# Substitutions in a minibinder against a HEAT repeat protein

The binder covers a patch of helices and loops on a HEAT repeat domain-containing protein from Pseudomonadota, where acidic and basic side chains lie among aromatic rings.

Target sequence: MNGSQPTTAKSLGDLEPLPDSVSTLTRLLLEETHERHEDIVFELGLLGDATAVPAIAQAVNIPFASLVRWGNLQEFQRKCAYALARIGTLQSRAVLEHMASSADPDIQAYGEEGLARWPLK

Starting 78-residue minibinder: MSAHEVMRIIRAVLRGFGLPALYKALKRALRRSGVWDRLAYGHGEVSVEEVKRAIEAVRRRLSSPRAREALRALIEAL

Structure prediction before any mutation:
Amino acid sequence: MNGSQPTTAKSLGDLEPLPDSVSTLTRLLLEETHERHEDIVFELGLLGDATAVPAIAQAVNIPFASLVRWGNLQEFQRKCAYALARIGTLQSRAVLEHMASSADPDIQAYGEEGLARWPLK
Amino acid sequence: MSAHEVMRIIRAVLRGFGLPALYKALKRALRRSGVWDRLAYGHGEVSVEEVKRAIEAVRRRLSSPRAREALRALIEAL
């Protein structure tokens, strides 16, 4: 097993491929039935479809229990800003500007970081 | 291997062991060495061998057998 892992195609586990539909991914992004939020927001940024922007804007402000438990909430919020910068539309920029006006200093800093990189394509 | 794939494996292995305190400690150590930000926020490819060396350095400092086993399993998964 020199760097290889057994492949399984059965579930939305950490090793399974994500669905490749933007509509499915945006729905899953807002759910707490899984622990894949960081993977999902990264993929939405790569897909670059602006229809994901409203879901990402909502997700920034959700303290998903798994992210809190594992200490990854701030990393997720920062990844949301990167995804918005990669999507690179006027709508995504508006969300970054809203983040940069946040009373939460972490979200504010991530919004500013995303604006500095927008559009990140 | 892409930074995203490496991060996915790190999360999967440590969640499988159920050790959030170890995950947080690993993150702190990798951040101090500059590896974490490249994995978490960087774009493109990372050196798997560099990541393995950084994880092994953390593993050597641990006394808990279960924590050491988790990091060994992580190194083997990469």

All structures and outcomes here are computed, and none has been tested experimentally. Each trial modifies the parent, the best design so far, and its substitutions carry forward only where stated.

## Trial 1: L14N/Y23F

Problem: What happens when binder helix 1 gains an amide and helix 2 loses a hydroxyl?

Solution: L14N/Y23F is predicted to destabilize the complex greatly. In the parent, L14 grazes target W70, while Y23 rests against that ring and hydrogen-bonds to target N72. The variant cannot be placed reliably, and neither substitution can be blamed alone.

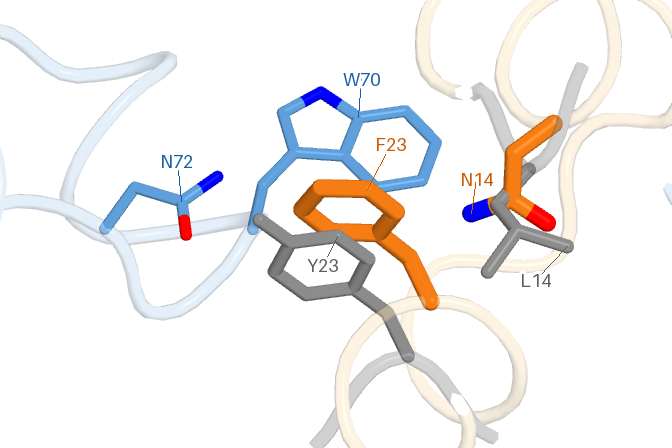
L14N/Y23F, with old side chains in gray, new ones in orange, and target W70 and N72 in blue. Only one of the repeated predictions is pictured each time, with dashes for its possible hydrogen bonds; the text follows the consensus of the predictions, so the two can differ.

## Trial 2: L14V/L19V/H43R

Problem: How do two valines and a loop arginine fare?

Solution: L14V/L19V/H43R is predicted to destabilize the complex. Both original leucines skim target W70, and H43 contacts target Y82 and R86. The variant's placement is too uncertain to explain the result.

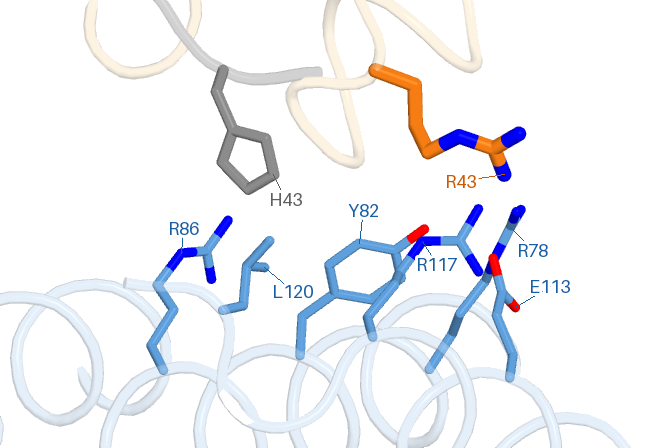
H43R, overlaid on the parent's pose, with target Y82, R86 and L120.

## Trial 3: D37P/H43W

Problem: What about proline in helix 3 and tryptophan in the following loop?

Solution: D37P/H43W is predicted to stabilize the complex greatly and becomes the parent. H43 meets target Y82 and R86, whereas W43 also reaches target F42 and L120, plausibly burying more nonpolar surface. Binder A40 gains a backbone hydrogen bond to target K79. Position 37 makes no lasting contact in either design.

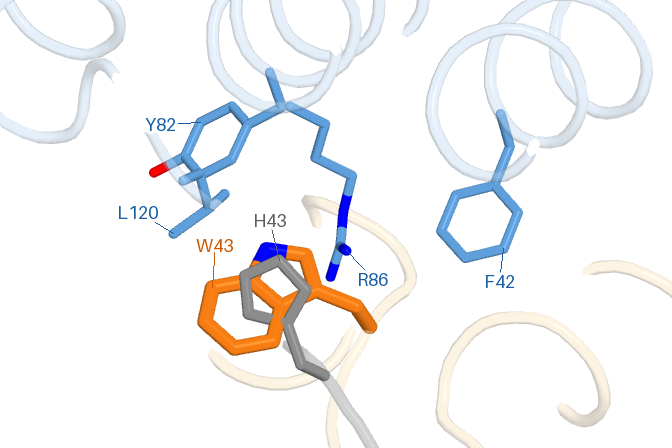
H43W among target F42, Y82, R86 and L120.

## Trial 4: A25N

Problem: Does replacing a helix 2 alanine with asparagine matter?

Solution: A25N is predicted to destabilize the complex. Neither residue steadily touches the target, but binder A40 loses its hydrogen bond to target K79 as binder K27 gains one to target N72. Asparagine's lower helix propensity may be responsible.

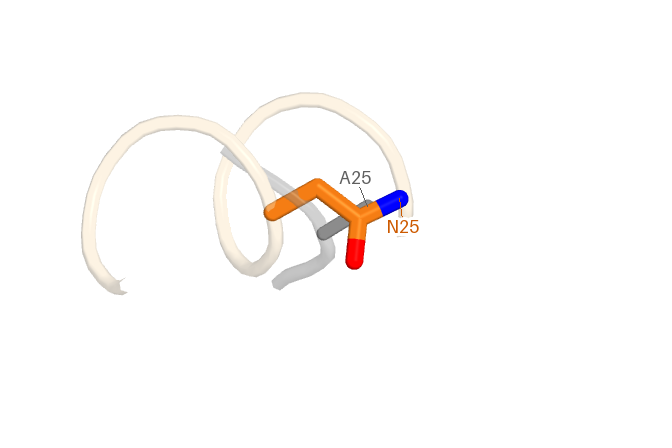
A25N, with no target residue near enough to draw.

## Trial 5: L19I/K27H/A40G

Problem: What follows from changing a loop and two helices together?

Solution: Strong destabilization is predicted for L19I/K27H/A40G. H27 trades lysine's salt bridge to target E75 for a hydrogen bond and loses the target G71 backbone. G40 drops the bond to target K79 and may loosen helix 3, while position 19 still only brushes target W70.

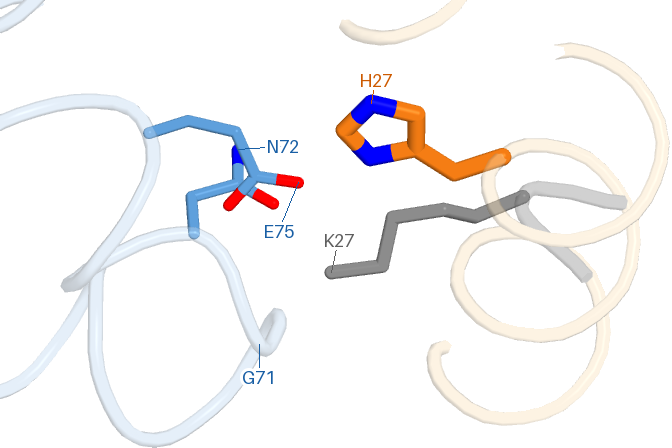
K27H beside target G71, N72 and E75.

## Trial 6: R15H/A40D/A54V

Problem: How does a less positive binder with an extra valine perform?

Solution: R15H/A40D/A54V is predicted to stabilize the complex, and all three carry forward. H15 gives up salt bridges to target D14 and E35, but hydrogen-bonds to the latter and stays against target W70. D40 pairs with target R78, while V54 makes no steady contact. The new charge pair may help, though its effect is not isolated.

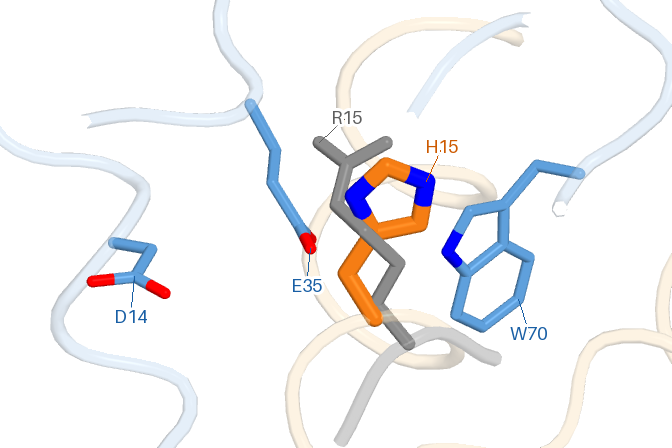
R15H with target D14, E35 and W70.

## Trial 7: R8K/R11E

Problem: What if one helix 1 arginine becomes lysine and another glutamate?

Solution: R8K/R11E is predicted to destabilize the complex severely. R11 forms salt bridges with target E38 and D39, whereas E11 brings a like charge near target E38. That reversal probably outweighs K8's new salt bridge to target D39.

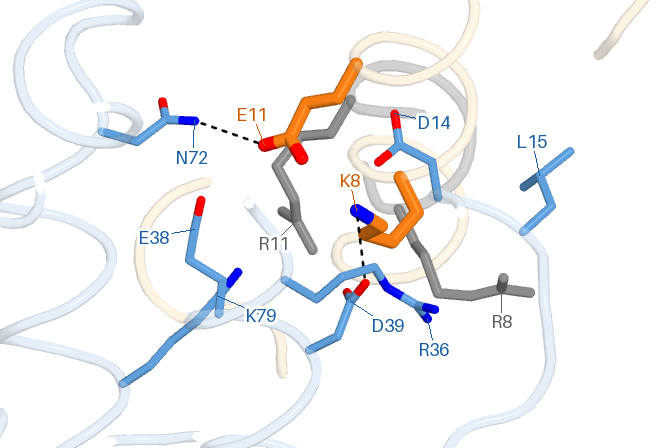
R8K/R11E near target R36, E38, D39 and N72.

## Trial 8: P37D

Problem: What does returning position 37 to aspartate do?

Solution: P37D is predicted to stabilize the complex, giving a new parent. Where proline has no steady partner, D37 forms a salt bridge with target R78, and binder D40 now pairs with target K79. Two acids appear to suit this basic patch, and removing proline may also help the helix.

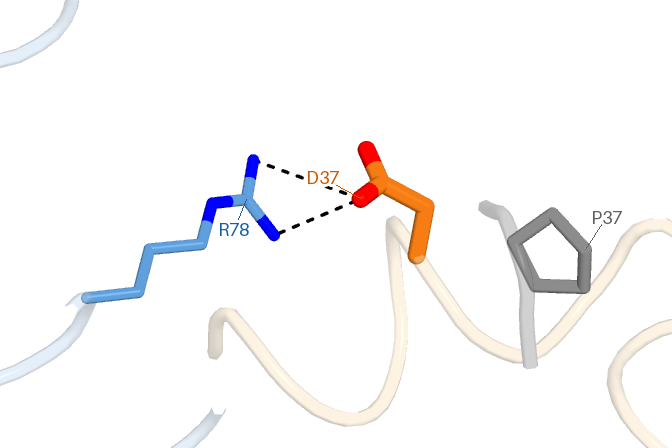
P37D beside target R78.

## Trial 9: S2T/H15R/W36Y

Problem: How does restoring R15 work alongside two conservative substitutions?

Solution: The prediction for S2T/H15R/W36Y is a less stable complex. R15 regains salt bridges to target D14 and E35, but Y36 loses tryptophan's packing against target E75, a possible cause. Position 2 stays off the interface.

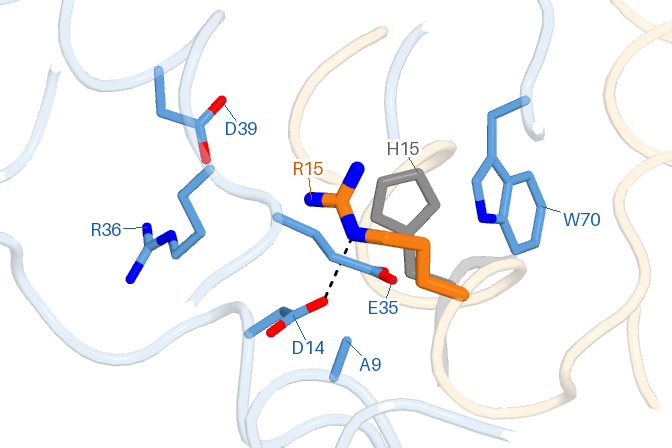
H15R with target D14, E35, R36 and W70.

## Trial 10: R8M/K24T/D37E

Problem: What comes of removing two positive charges and lengthening an acid?

Solution: R8M/K24T/D37E is predicted to destabilize the complex sharply. T24 loses lysine's hydrogen bond to the target R69 backbone and most contact with target W70, and E37 loses the salt bridge to target R78. Either loss could matter. M8 settles against target D39, which arginine only grazes.

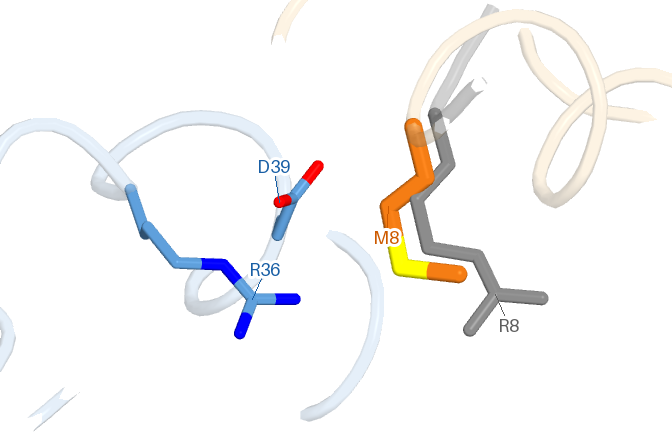
R8M near target R36 and D39.

## Trial 11: L14R/L19V/D40P

Problem: How does proline at position 40 fare with two leucines replaced?

Solution: L14R/L19V/D40P gives a far less stable predicted complex. R14 keeps leucine's contact with target W70 and adds salt bridges to target D14 and E35. However, V19 loses a light touch on that ring, and P40 loses aspartate's bonds to target K79. Proline may also distort helix 3.

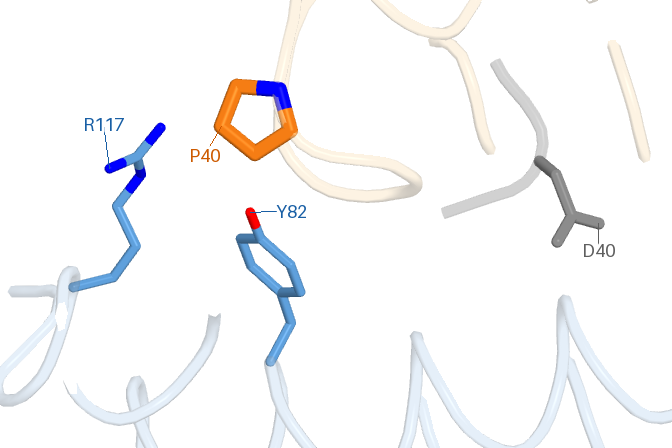
D40P, with the parent overlaid on the new pose, and target Y82 and R117.

## Trial 12: R8M/P20V/W43Y

Problem: What do methionine, valine and a smaller aromatic ring change?

Solution: R8M/P20V/W43Y leaves predicted stability about the same, so the parent stays. The binder shifts, with M8 against target D39 and V20 keeping proline's contacts with target R69 and W70. Y43 retains target R86 but loses target L120.

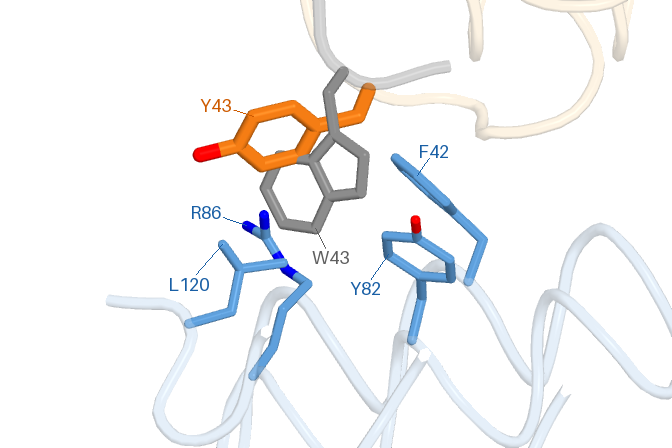
W43Y among target F42, Y82, R86 and L120.

## Trial 13: W43A

Problem: What if position 43 has no ring at all?

Solution: W43A is predicted to destabilize the complex. Tryptophan lies against target R86 and L120, while alanine scarcely reaches the former, suggesting that a broad side chain is useful here.

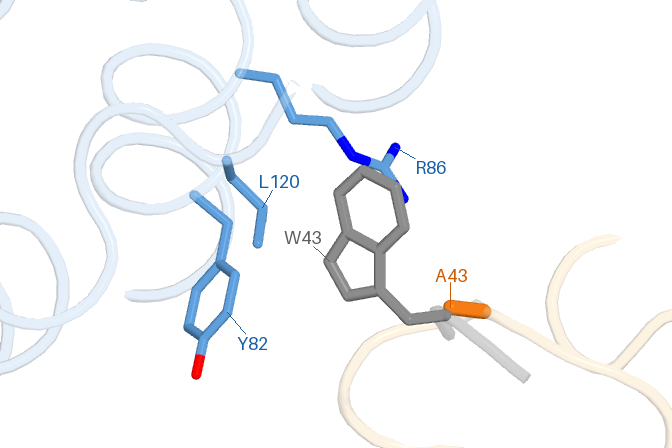
W43A with target Y82, R86 and L120.

## Trial 14: H4D

Problem: How does an acid early in helix 1 fare?

Solution: A large destabilization is predicted for H4D. Both side chains touch target F42, so the contacts do not explain it. A carboxylate may simply suit that aromatic surface less than histidine does.

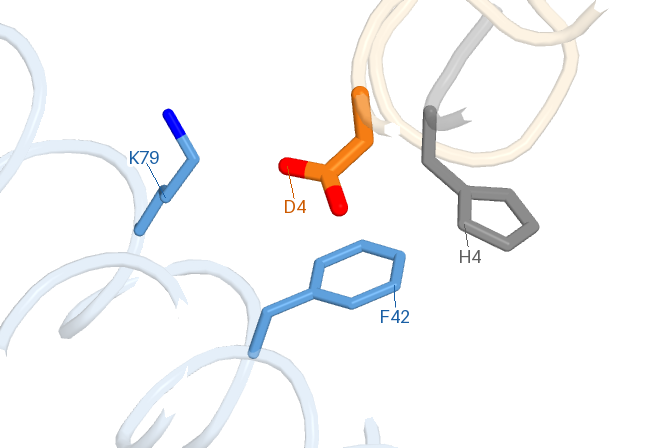
H4D with target F42 and K79.

## Trial 15: H4R/W43A

Problem: What about arginine at position 4 together with alanine at 43?

Solution: H4R/W43A is predicted to destabilize the complex heavily. R4 keeps target F42 and adds a salt bridge to target E43, but A43 loses tryptophan's contacts and binder R11 separates from target E38. The drop exceeds that of W43A alone, suggesting that arginine adds a cost here.

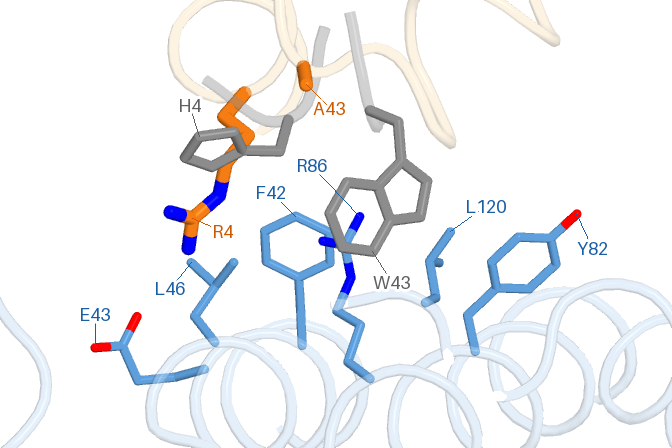
H4R/W43A with target F42, E43, R86 and L120.

## Trial 16: P20M/K27N

Problem: How does helix 2 respond to methionine and asparagine?

Solution: With P20M/K27N, predicted stability falls steeply and the binder sits differently. M20 leaves target R69 and W70, and N27 loses lysine's bonds to target G71, N72 and E75. Lysine's length and charge may both matter, though neither substitution is tested alone.

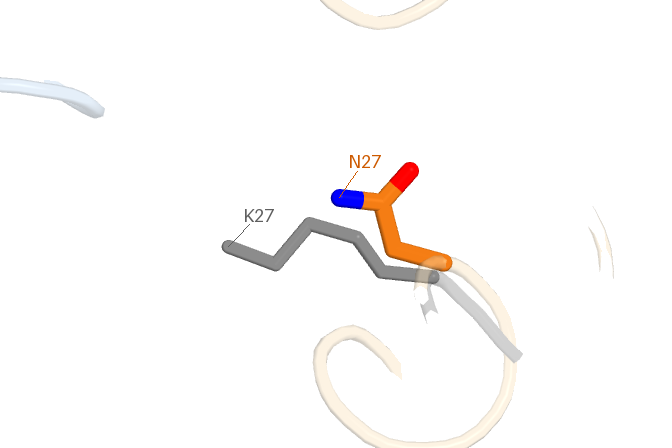
K27N, with the parent overlaid on the new pose and no target residue near enough to draw.

## Trial 17: H15R/S64D

Problem: What does R15 do when paired with a loop aspartate?

Solution: H15R/S64D is predicted to be roughly neutral and is not kept. R15 holds histidine's contact with target W70 and pairs with target D14, but approaches the positive target R36, so the effects may cancel. Position 64 has no steady target contact either way.

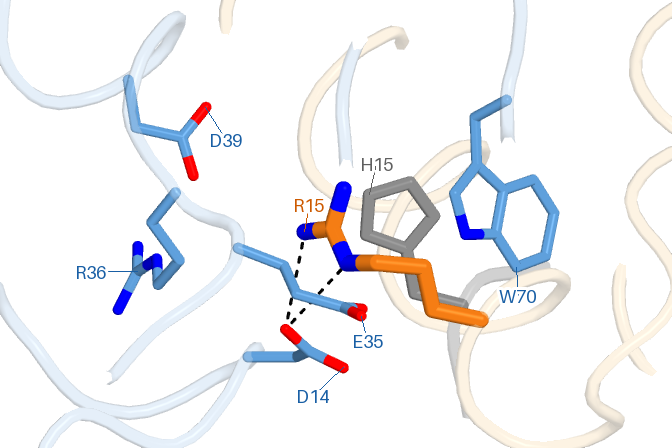
H15R beside target D14, E35, R36 and W70.

## Trial 18: R11H

Problem: What is the effect of histidine at position 11?

Solution: R11H is predicted to destabilize the complex greatly. The salt bridges to target E38 and D39 disappear, leaving glancing contacts with target W70 and N72. Histidine probably lacks the reach and charge that this acidic pair favors.

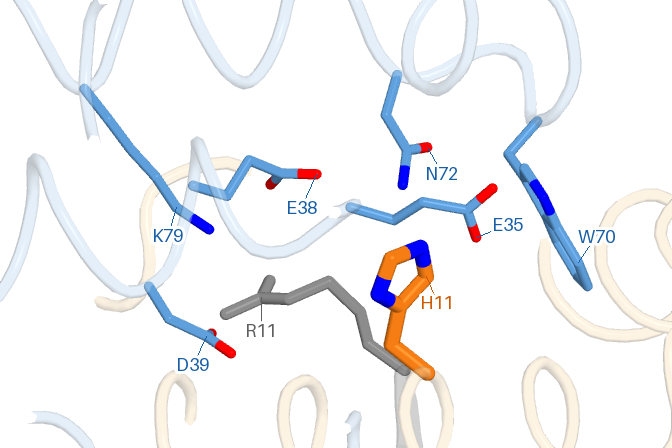
R11H with target E38, D39, W70 and N72.

## The design with R15H/A40D/H43W/A54V

The best design comes from trial 8, and its complex is predicted to be far more stable than the starting one, with a confidently modelled interface.

Final sequence: MSAHEVMRIIRAVLHGFGLPALYKALKRALRRSGVWDRLDYGWGEVSVEEVKRVIEAVRRRLSSPRAREALRALIEAL

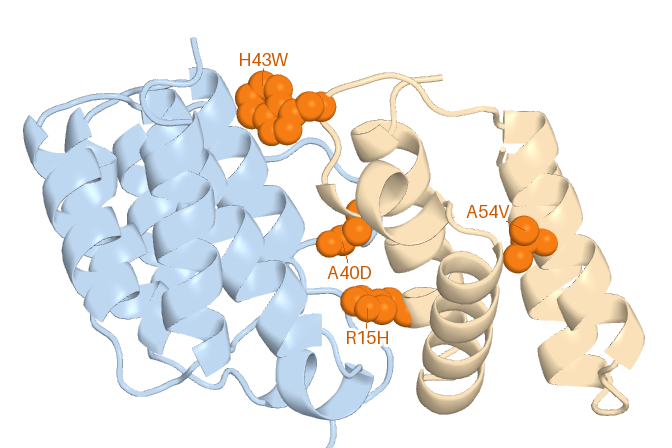
The whole final complex, with the target pale blue, the binder pale orange and the R15H/A40D/H43W/A54V side chains as orange spheres.

## What this target wants from a binder

Single substitutions give the clearest guidance. The predictions favor a long, positive R11 against target E38 and D39, the H4 ring on target F42, a large aromatic at 43 against target R86 and L120, and aspartate at 37 facing target R78.

Combined substitutions suggest keeping binder D40 near target K79, and binder K27 and W36 at target E75. Binder L14, H15, P20, Y23 and K24 supply rings and aliphatic surface around target W70, with some apparent freedom at positions 15 and 20.

The predictions argue against an acid at binder position 4 or 11, histidine at 11, alanine at 43 and asparagine at 25, and less certainly against glycine or proline at 40. Extra salt bridges do not ensure stronger predicted binding when existing contacts are lost.